Student: The target is an FHA domain-containing protein from an uncultured Acetatifactor species: MIGRKSGQGIPIQIEVYAGRCRNKTASLELHDRLTIGSAADCDIIFDDSEVAPLHSCIRVDGDQVYIEDLGSPQGTALNGMRIQGQNRLRSGETISIGPVEFGLRYARPERGIV

The starting binder is an antibody Fv: VH: QVQLQESGGGLVQPRGSLKLSCAASGFTFSDYWMNWVRQAPGKGLEWVARITTKEFNYATYYADSVRDRFTISRDDSQSMLYLQMNNLKTEDTGIYYCVRLDNKNQLDYWGQGTTLTVSS VL: DIQLTQSPSSLAVSAGEKVTMNCKSSQNDLYGIEFEVDVAWYRQKPGQSPKLLIYWDDTRYSGVPDRFTGSGSGTDFTLTISSVQAEDLAVYYCKQGFFPPTFGGGTKLEIK

The predicted pose of the binder on its target:
Amino acid sequence: MIGRKSGQGIPIQIEVYAGRCRNKTASLELHDRLTIGSAADCDIIFDDSEVAPLHSCIRVDGDQVYIEDLGSPQGTALNGMRIQGQNRLRSGETISIGPVEFGLRYARPERGIV
Amino acid sequence: QVQLQESGGGLVQPRGSLKLSCAASGFTFSDYWMNWVRQAPGKGLEWVARITTKEFNYATYYADSVRDRFTISRDDSQSMLYLQMNNLKTEDTGIYYCVRLDNKNQLDYWGQGTTLTVSS
Amino acid sequence: DIQLTQSPSSLAVSAGEKVTMNCKSSQNDLYGIEFEVDVAWYRQKPGQSPKLLIYWDDTRYSGVPDRFTGSGSGTDFTLTISSVQAEDLAVYYCKQGFFPPTFGGGTKLEIK
């Protein structure tokens, strides 16, 4: 919950290619991390039995954005290749979790302006 | 060394059909998502279709201009990519490239291309 | 829906000269947000297929000479050739990394 800069987040947008996302808006803000999974308390929720309750997360580390697999049974893939633990995430890359495929885009606010 | 070789292009009348093939070698074909990209004569590049791997249930994706007319497929045992093209239109004329997607989301290797001409 | 606009559409320079060409992305920004787009650059010599030169805006693909430099961020990107050689006669395309990928209209480089 507590961000490093008050009121600042990295805007993100999700485009789902396969699967069903419960989030009603495609717009989220990444302050420190966003969780991805089938559990209702994830920030990005995919309603699928092959998606772990807490499957993966998107996080900020320094000035970079990362995708991390949280030990899911099906794993997390980036651009068709399974990642080991975590990997740098560039805006617009394709993420796969179980049968779900989606793109994630982000904007980097200059100097934290909201 | 990565090689991609397209074949099967030719002259076809409008509303006709043609199947393109692409033979792959020098890499583990079954590990890579594959694409077709086309280029109209003297024009730029247009992505046409993508197919994933077995791990992703061979999911397929198409540009709007070709949806329901073109079918991308692959045979991992023979390292072959295919494009079945039906109900061809004159605007489908061009060079068709077989293209690999790498793990950095880049179209990194392109075949030589095969030419399709749709003309009455 | 992302469109890429390349400029100029063509140019002619002498061998040894510096060349700069541009690629600008245009997004549906209904909310006033411009998302980061990574860009790749391709060279297509006459009668050949495209070859990857630069990816992730400024990273040279393996085997690409260091006279080719990519730069830019956000929505404005540049390919620079520091000292043009005869073999650089080609059309250069930019490509954006969102799915589905789209290409710019190309910049044709001619050698005087």

Where do they meet?

Tutor: Every structure and binding change here is predicted, not measured in the lab. Numbering is sequential along each chain, and binder residues are marked heavy or light.

Heavy W33, F56 and N103 cover the target's A77–M81 loop and nearby T94 and S96. Light F35 lies across the target's P11–Q13 and R105–A107 strands, while light E36 pairs backbones with target Y106 and forms a salt bridge with R108. Light F98 rests on target S91, G92 and R105, and light F99 on target Y17. This design is our baseline until another beats it.

Student: Should I prioritize light F35S+E36D?

Tutor: No, predicted binding falls sharply. In CDR-L1, serine removes a broad aromatic surface and aspartate shortens the acid that reaches target R108. Either could matter, but no reliable complex emerges to show the new contacts.

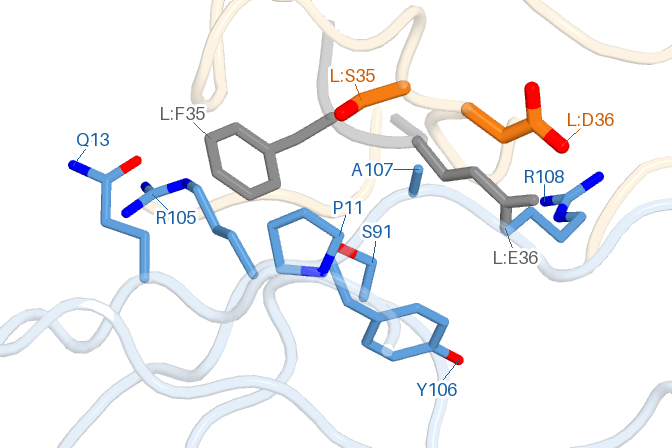
Light F35S+E36D near target P11, Q13 and R105–R108, with old side chains gray, new ones orange and target residues blue. Only one of the repeated predictions is pictured each time, with dashes for its possible hydrogen bonds; the text counts only contacts that most of the models share.

Student: Is heavy F56I + light F35L likely to hurt the interaction?

Tutor: Yes, it is predicted to hurt badly. Heavy F56 lies against target A77, G80 and S96, and light F35 spans two strands. Branched side chains may cover these surfaces less well than flat rings, though the binder's placement is too uncertain to tell.

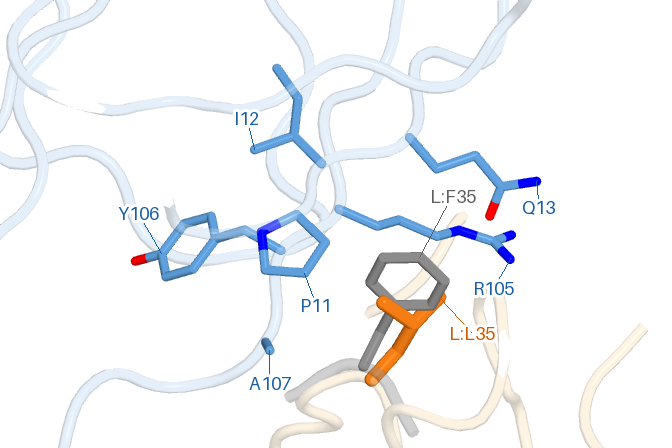
Light F35L beside target P11–Q13 and R105–A107.

Student: Does light I33K+E36D bind better or worse than the baseline?

Tutor: Much worse, in the prediction. Light K33 still touches target P11. Light D36 keeps the backbone pairing with target Y106, but loses the hydrogen bond to S91 and the salt bridge to R108. The lysine may also be unwelcome on this arginine-rich face, so the shorter acid cannot take the blame alone.

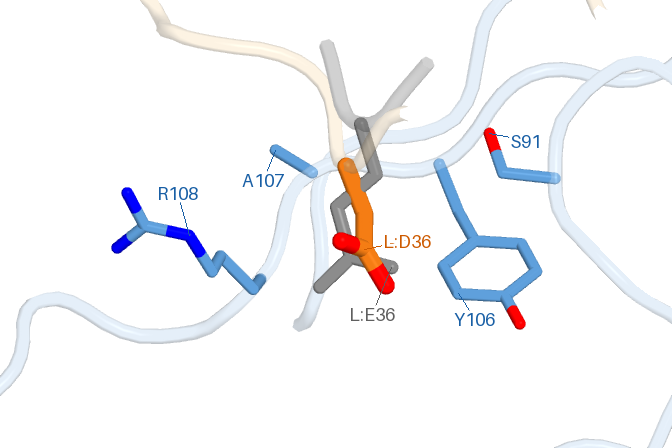
Light E36D with target S91 and Y106–R108.

Student: What happens if I introduce light L30E+Y31D?

Tutor: Predicted binding increases, and this becomes the baseline. Neither CDR-L1 position touches the target consistently, before or after, so contacts don't explain the gain. Extra negative charge may suit a surface bearing target R105 and R108.

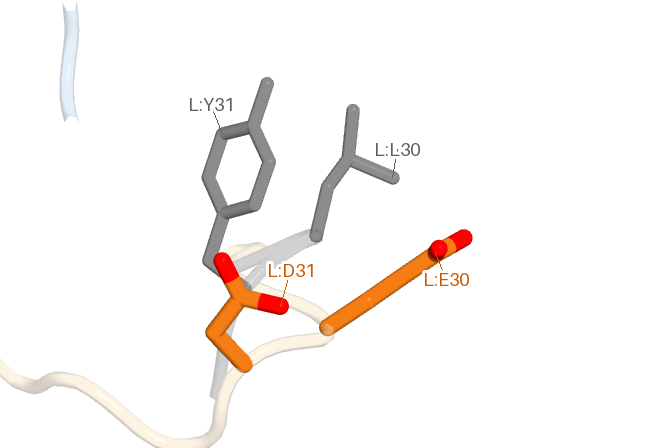
Light L30E+Y31D, with no target residue close enough to draw.

Student: Does heavy T52E + light F35Y reduce binding?

Tutor: No, it increases predicted binding, and both mutations carry forward. Light Y35 keeps the ring's contacts with target P11–Q13, R105 and Y106 while adding a hydroxyl. In CDR-H2, heavy T52 only grazes target E101, and glutamate puts a like charge beside it. Heavy Y32 also loses contact with target M81. None of this clearly accounts for the improvement.

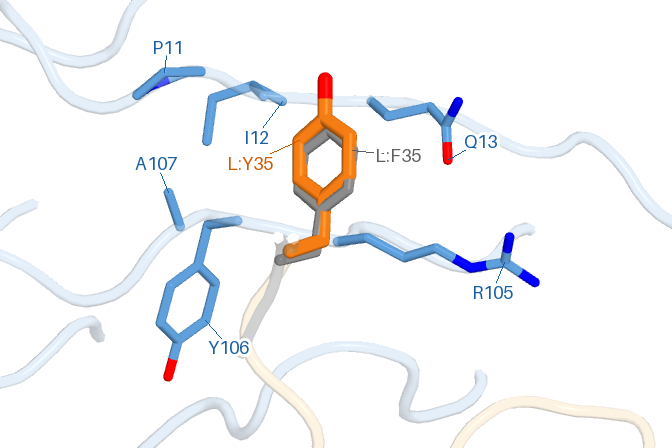
Light F35Y against target P11–Q13 and R105–A107.

Student: How does light E36D+F98Y compare with the baseline?

Tutor: It is predicted to bind about as well, so the baseline stays. Here light D36 keeps both the backbone bonds and the salt bridge to target R108, so the shorter acid can reach. Light Y98 preserves the packing on target S91, G92 and R105 and adds a hydrogen bond to S91, without a net benefit.

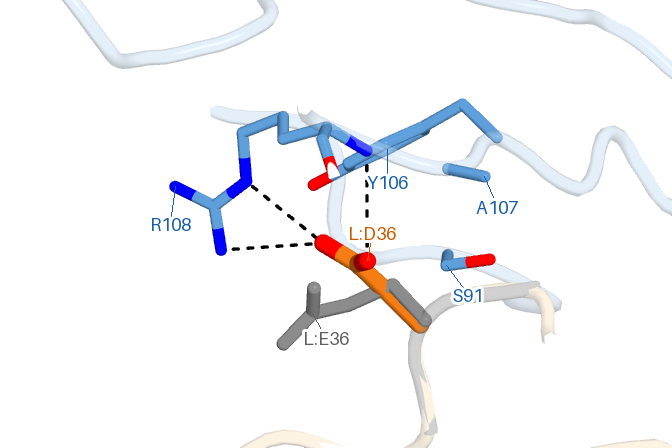
Light E36D beside target S91 and Y106–R108.

Student: Does heavy T53S+D102N deserve priority?

Tutor: Not particularly; predicted binding is essentially unchanged, and neither is kept. Heavy position 53 has no lasting target contact with either residue, and heavy 102 just brushes target N79 as acid or amide. Such mild changes at the margin plausibly have little to disturb.

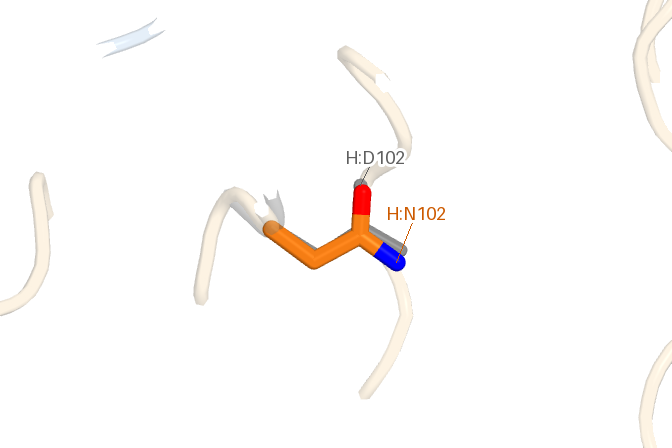
Heavy D102N, with no target residue near enough to show.

Student: Would heavy R50H + light F99I harm the interaction?

Tutor: Yes, the predicted harm is large, and the binder sits differently. Heavy H50 loses the arginine's faint contacts with target T94 and E101. Light F99 has both packing and a backbone hydrogen bond with target Y17, whereas light I99 ends up against target M81. Either mutation could drive the shift.

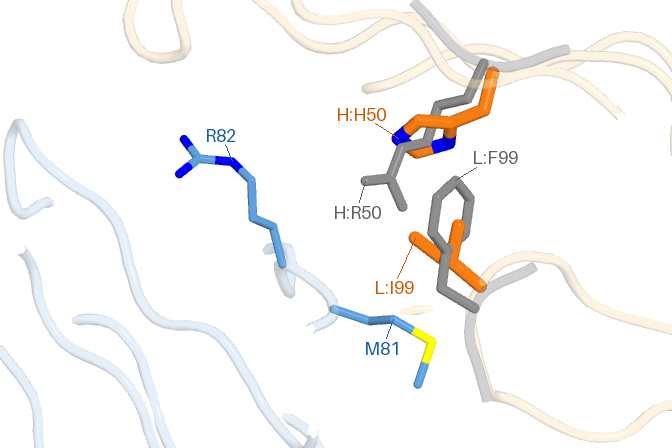
Heavy R50H + light F99I near target M81 and R82, with the baseline overlaid on this design's pose.

Student: I'm considering ordering heavy E52K + light W56Y. Is it better or worse?

Tutor: Worse; computed binding drops steeply. Heavy K52 turns the like-charge pairing with target E101 into a salt bridge, and light Y56 still lies against target R90. However, heavy Y61 loses its hydrogen bond to target E101 and its packing on Y17, and heavy F56 trades target A77 for E101. An attractive new charge pair may cost more in neighbouring contacts than it earns, though the smaller light-chain ring could also contribute.

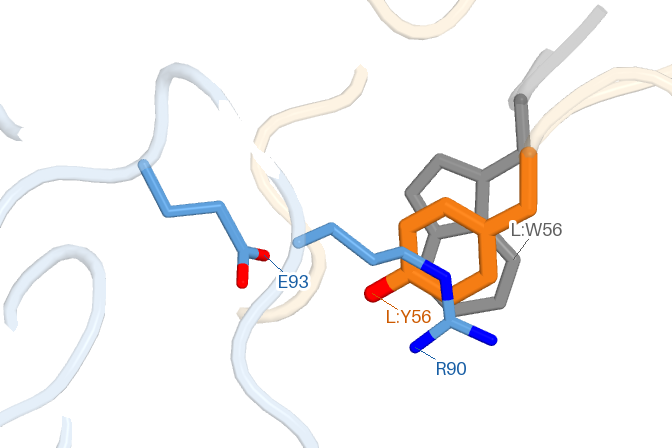
Light W56Y with target R90 and E93.

Student: What does heavy E52I+D102F do to binding?

Tutor: It is predicted to decrease greatly. Two acids, one near target E101 and one skimming N79, become hydrophobic. That may suit these polar surroundings poorly, but there is no trustworthy arrangement to check the idea against.

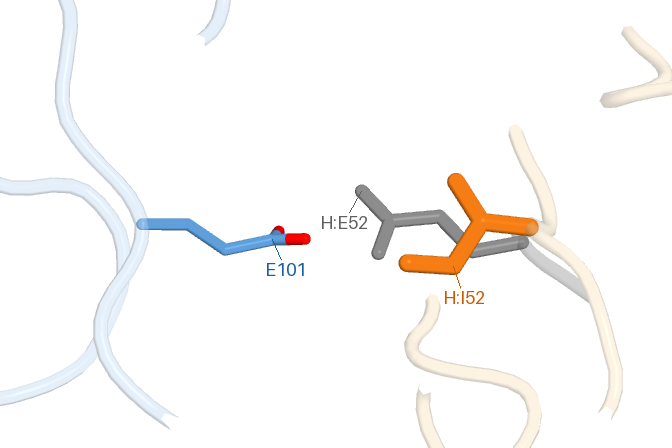
Heavy E52I near target E101, with this design overlaid on the baseline's pose.

Student: Does heavy N103Q + light F99H weaken binding?

Tutor: No, predicted binding holds, and the baseline stands. Heavy Q103 retains the backbone hydrogen bond to target N79 and the contact with M81. Light H99 still leans on target Y17, though without the backbone bond. Both positions seem to accept a broadly similar shape.

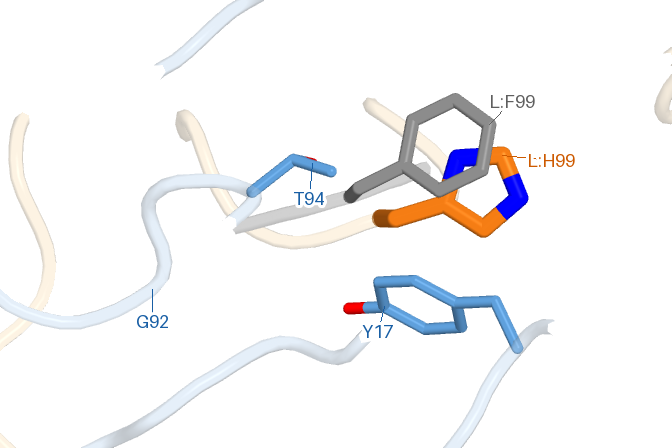
Light F99H among target Y17, G92 and T94.

Student: Describe how light D38Q+F99W binds relative to the baseline.

Tutor: Far more weakly, by prediction, and in another orientation. Light D38 hardly reaches target S91, while light Q38 hydrogen-bonds to target N87, E93 and the R88 backbone. Light W99 leaves target Y17 for M81. The new bonds apparently don't compensate for giving up the earlier arrangement.

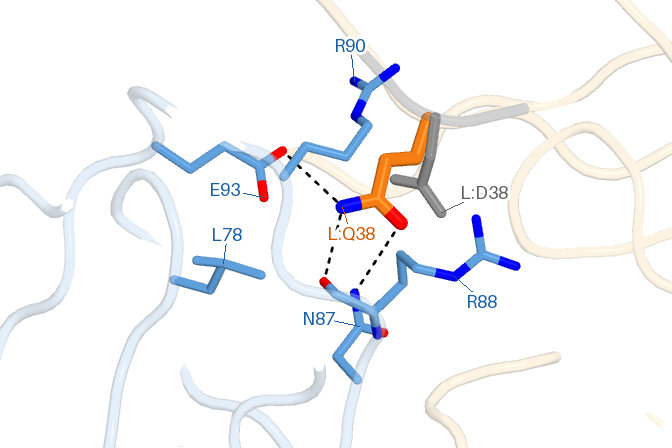
Light D38Q near target N87, R88, R90 and E93, with the baseline overlaid on this design's pose.

Student: Should light I33T+Y35F be a priority?

Tutor: There's no particular reason; modelled binding is about the same, so it isn't adopted. Light T33 still meets target P11, and light F35 keeps the tyrosine's contacts except that with P11. The hydroxyl looks dispensable, which hints, without proof, that heavy T52E matters in the earlier gain.

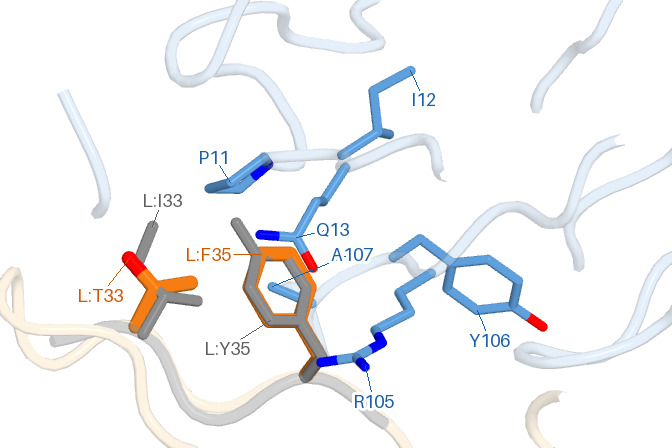
Light I33T+Y35F beside target P11–Q13 and R105–A107.

Student: Is heavy L101Q + light F99V likely to hurt?

Tutor: No, it is predicted to help, and it becomes the baseline. Light V99 keeps the packing and backbone bond with target Y17, so a ring isn't required. Heavy 101, in CDR-H3, has no stable target contact either way. Hydrogen bonds appear elsewhere: heavy N105 to the target's G92 backbone, light Q27 to target R105, and light D31 to target Q13. Together the mutations may let the loops settle more snugly.

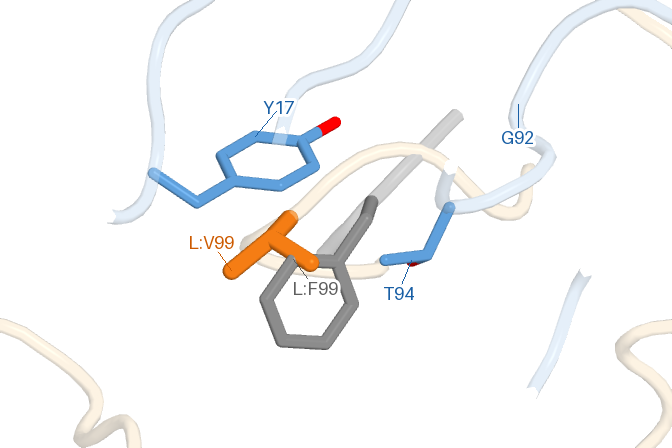
Light F99V with target Y17, G92 and T94.

Student: Does heavy F56L + light F98P reduce binding?

Tutor: Yes, the predicted reduction is large. Heavy L56 only skims the patch at target G80 and S96 that the ring covers. Light F98 fits against target S91, G92, L104 and R105, whereas proline scarcely reaches G92 and T94. The CDR-H3 hydrogen bonds to target N79 and G92 also vanish. Lost aromatic packing probably outweighs a new salt bridge from heavy R50 to target E101.

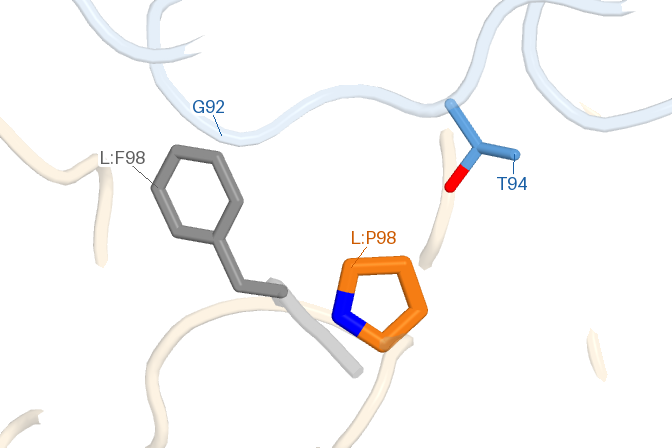
Light F98P near target G92 and T94, with the baseline overlaid on this design's pose.

Student: How does heavy E52S + light F98N bind compared with the baseline?

Tutor: It is expected to bind much more weakly. Heavy S52 removes the like charge near target E101 but hardly touches it. Light N98 keeps target G92 and R105 while losing S91 and L104, and hydrogen bonds elsewhere to target T94, G92 and Q13 disappear. A small amide may underfill the ring's space, though the serine's share is unknown.

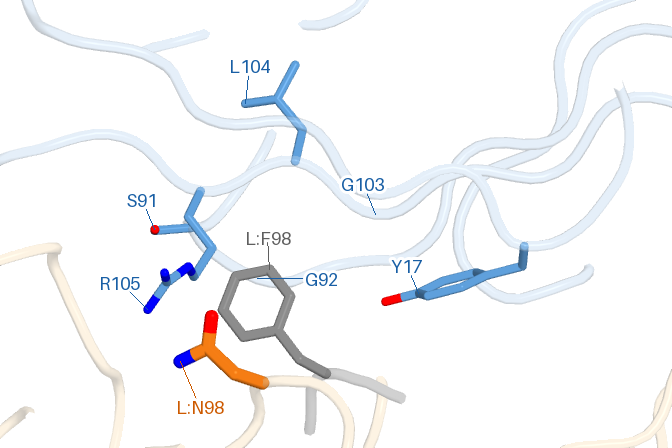
Light F98N among target Y17, S91, G92 and G103–R105.

Student: Which design is best overall?

Tutor: The one carrying heavy T52E+L101Q and light L30E+Y31D+F35Y+F99V, predicted to bind far better than the start: VH: QVQLQESGGGLVQPRGSLKLSCAASGFTFSDYWMNWVRQAPGKGLEWVARIETKEFNYATYYADSVRDRFTISRDDSQSMLYLQMNNLKTEDTGIYYCVRQDNKNQLDYWGQGTTLTVSS VL: DIQLTQSPSSLAVSAGEKVTMNCKSSQNDEDGIEYEVDVAWYRQKPGQSPKLLIYWDDTRYSGVPDRFTGSGSGTDFTLTISSVQAEDLAVYYCKQGFVPPTFGGGTKLEIK

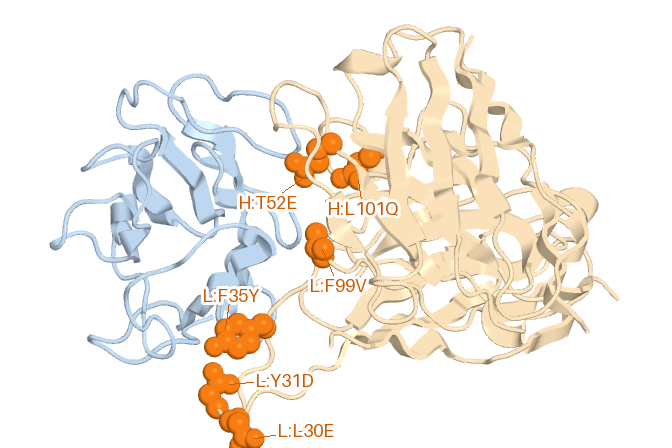
The whole final complex, with the target pale blue, the binder pale orange and side chains that differ from the start as orange spheres.

Student: What does this target want from a binder?

Tutor: The mutations all come in pairs, so single-position lessons are inferences. The predictions favor aromatic rings at light 35, across the target's strands; at light 98, against target S91, G92 and R105; and at heavy 56, over target G80 and S96. Phenylalanine or tyrosine serves at both light positions.

They also favor an acidic CDR-L1, with glutamate or aspartate at light 36 for target R108, light D29 for target R105, and light E30 and D31 alongside. Light 99 should stay on target Y17, where valine suffices. Heavy W33 and amides at heavy 103 and 105 hold the target's N79 loop, while heavy R50, heavy Y61 and light W56 meet target T94, E101 and R90 respectively. Heavy E52 and Q101 belong to the favored design, though their own contacts don't explain why.

The predictions argue against replacing those three rings with nonaromatic side chains, adding lysine at light 33 or heavy 52, making heavy 52 and 102 hydrophobic together, or gaining new bonds at the price of shifting the whole binder.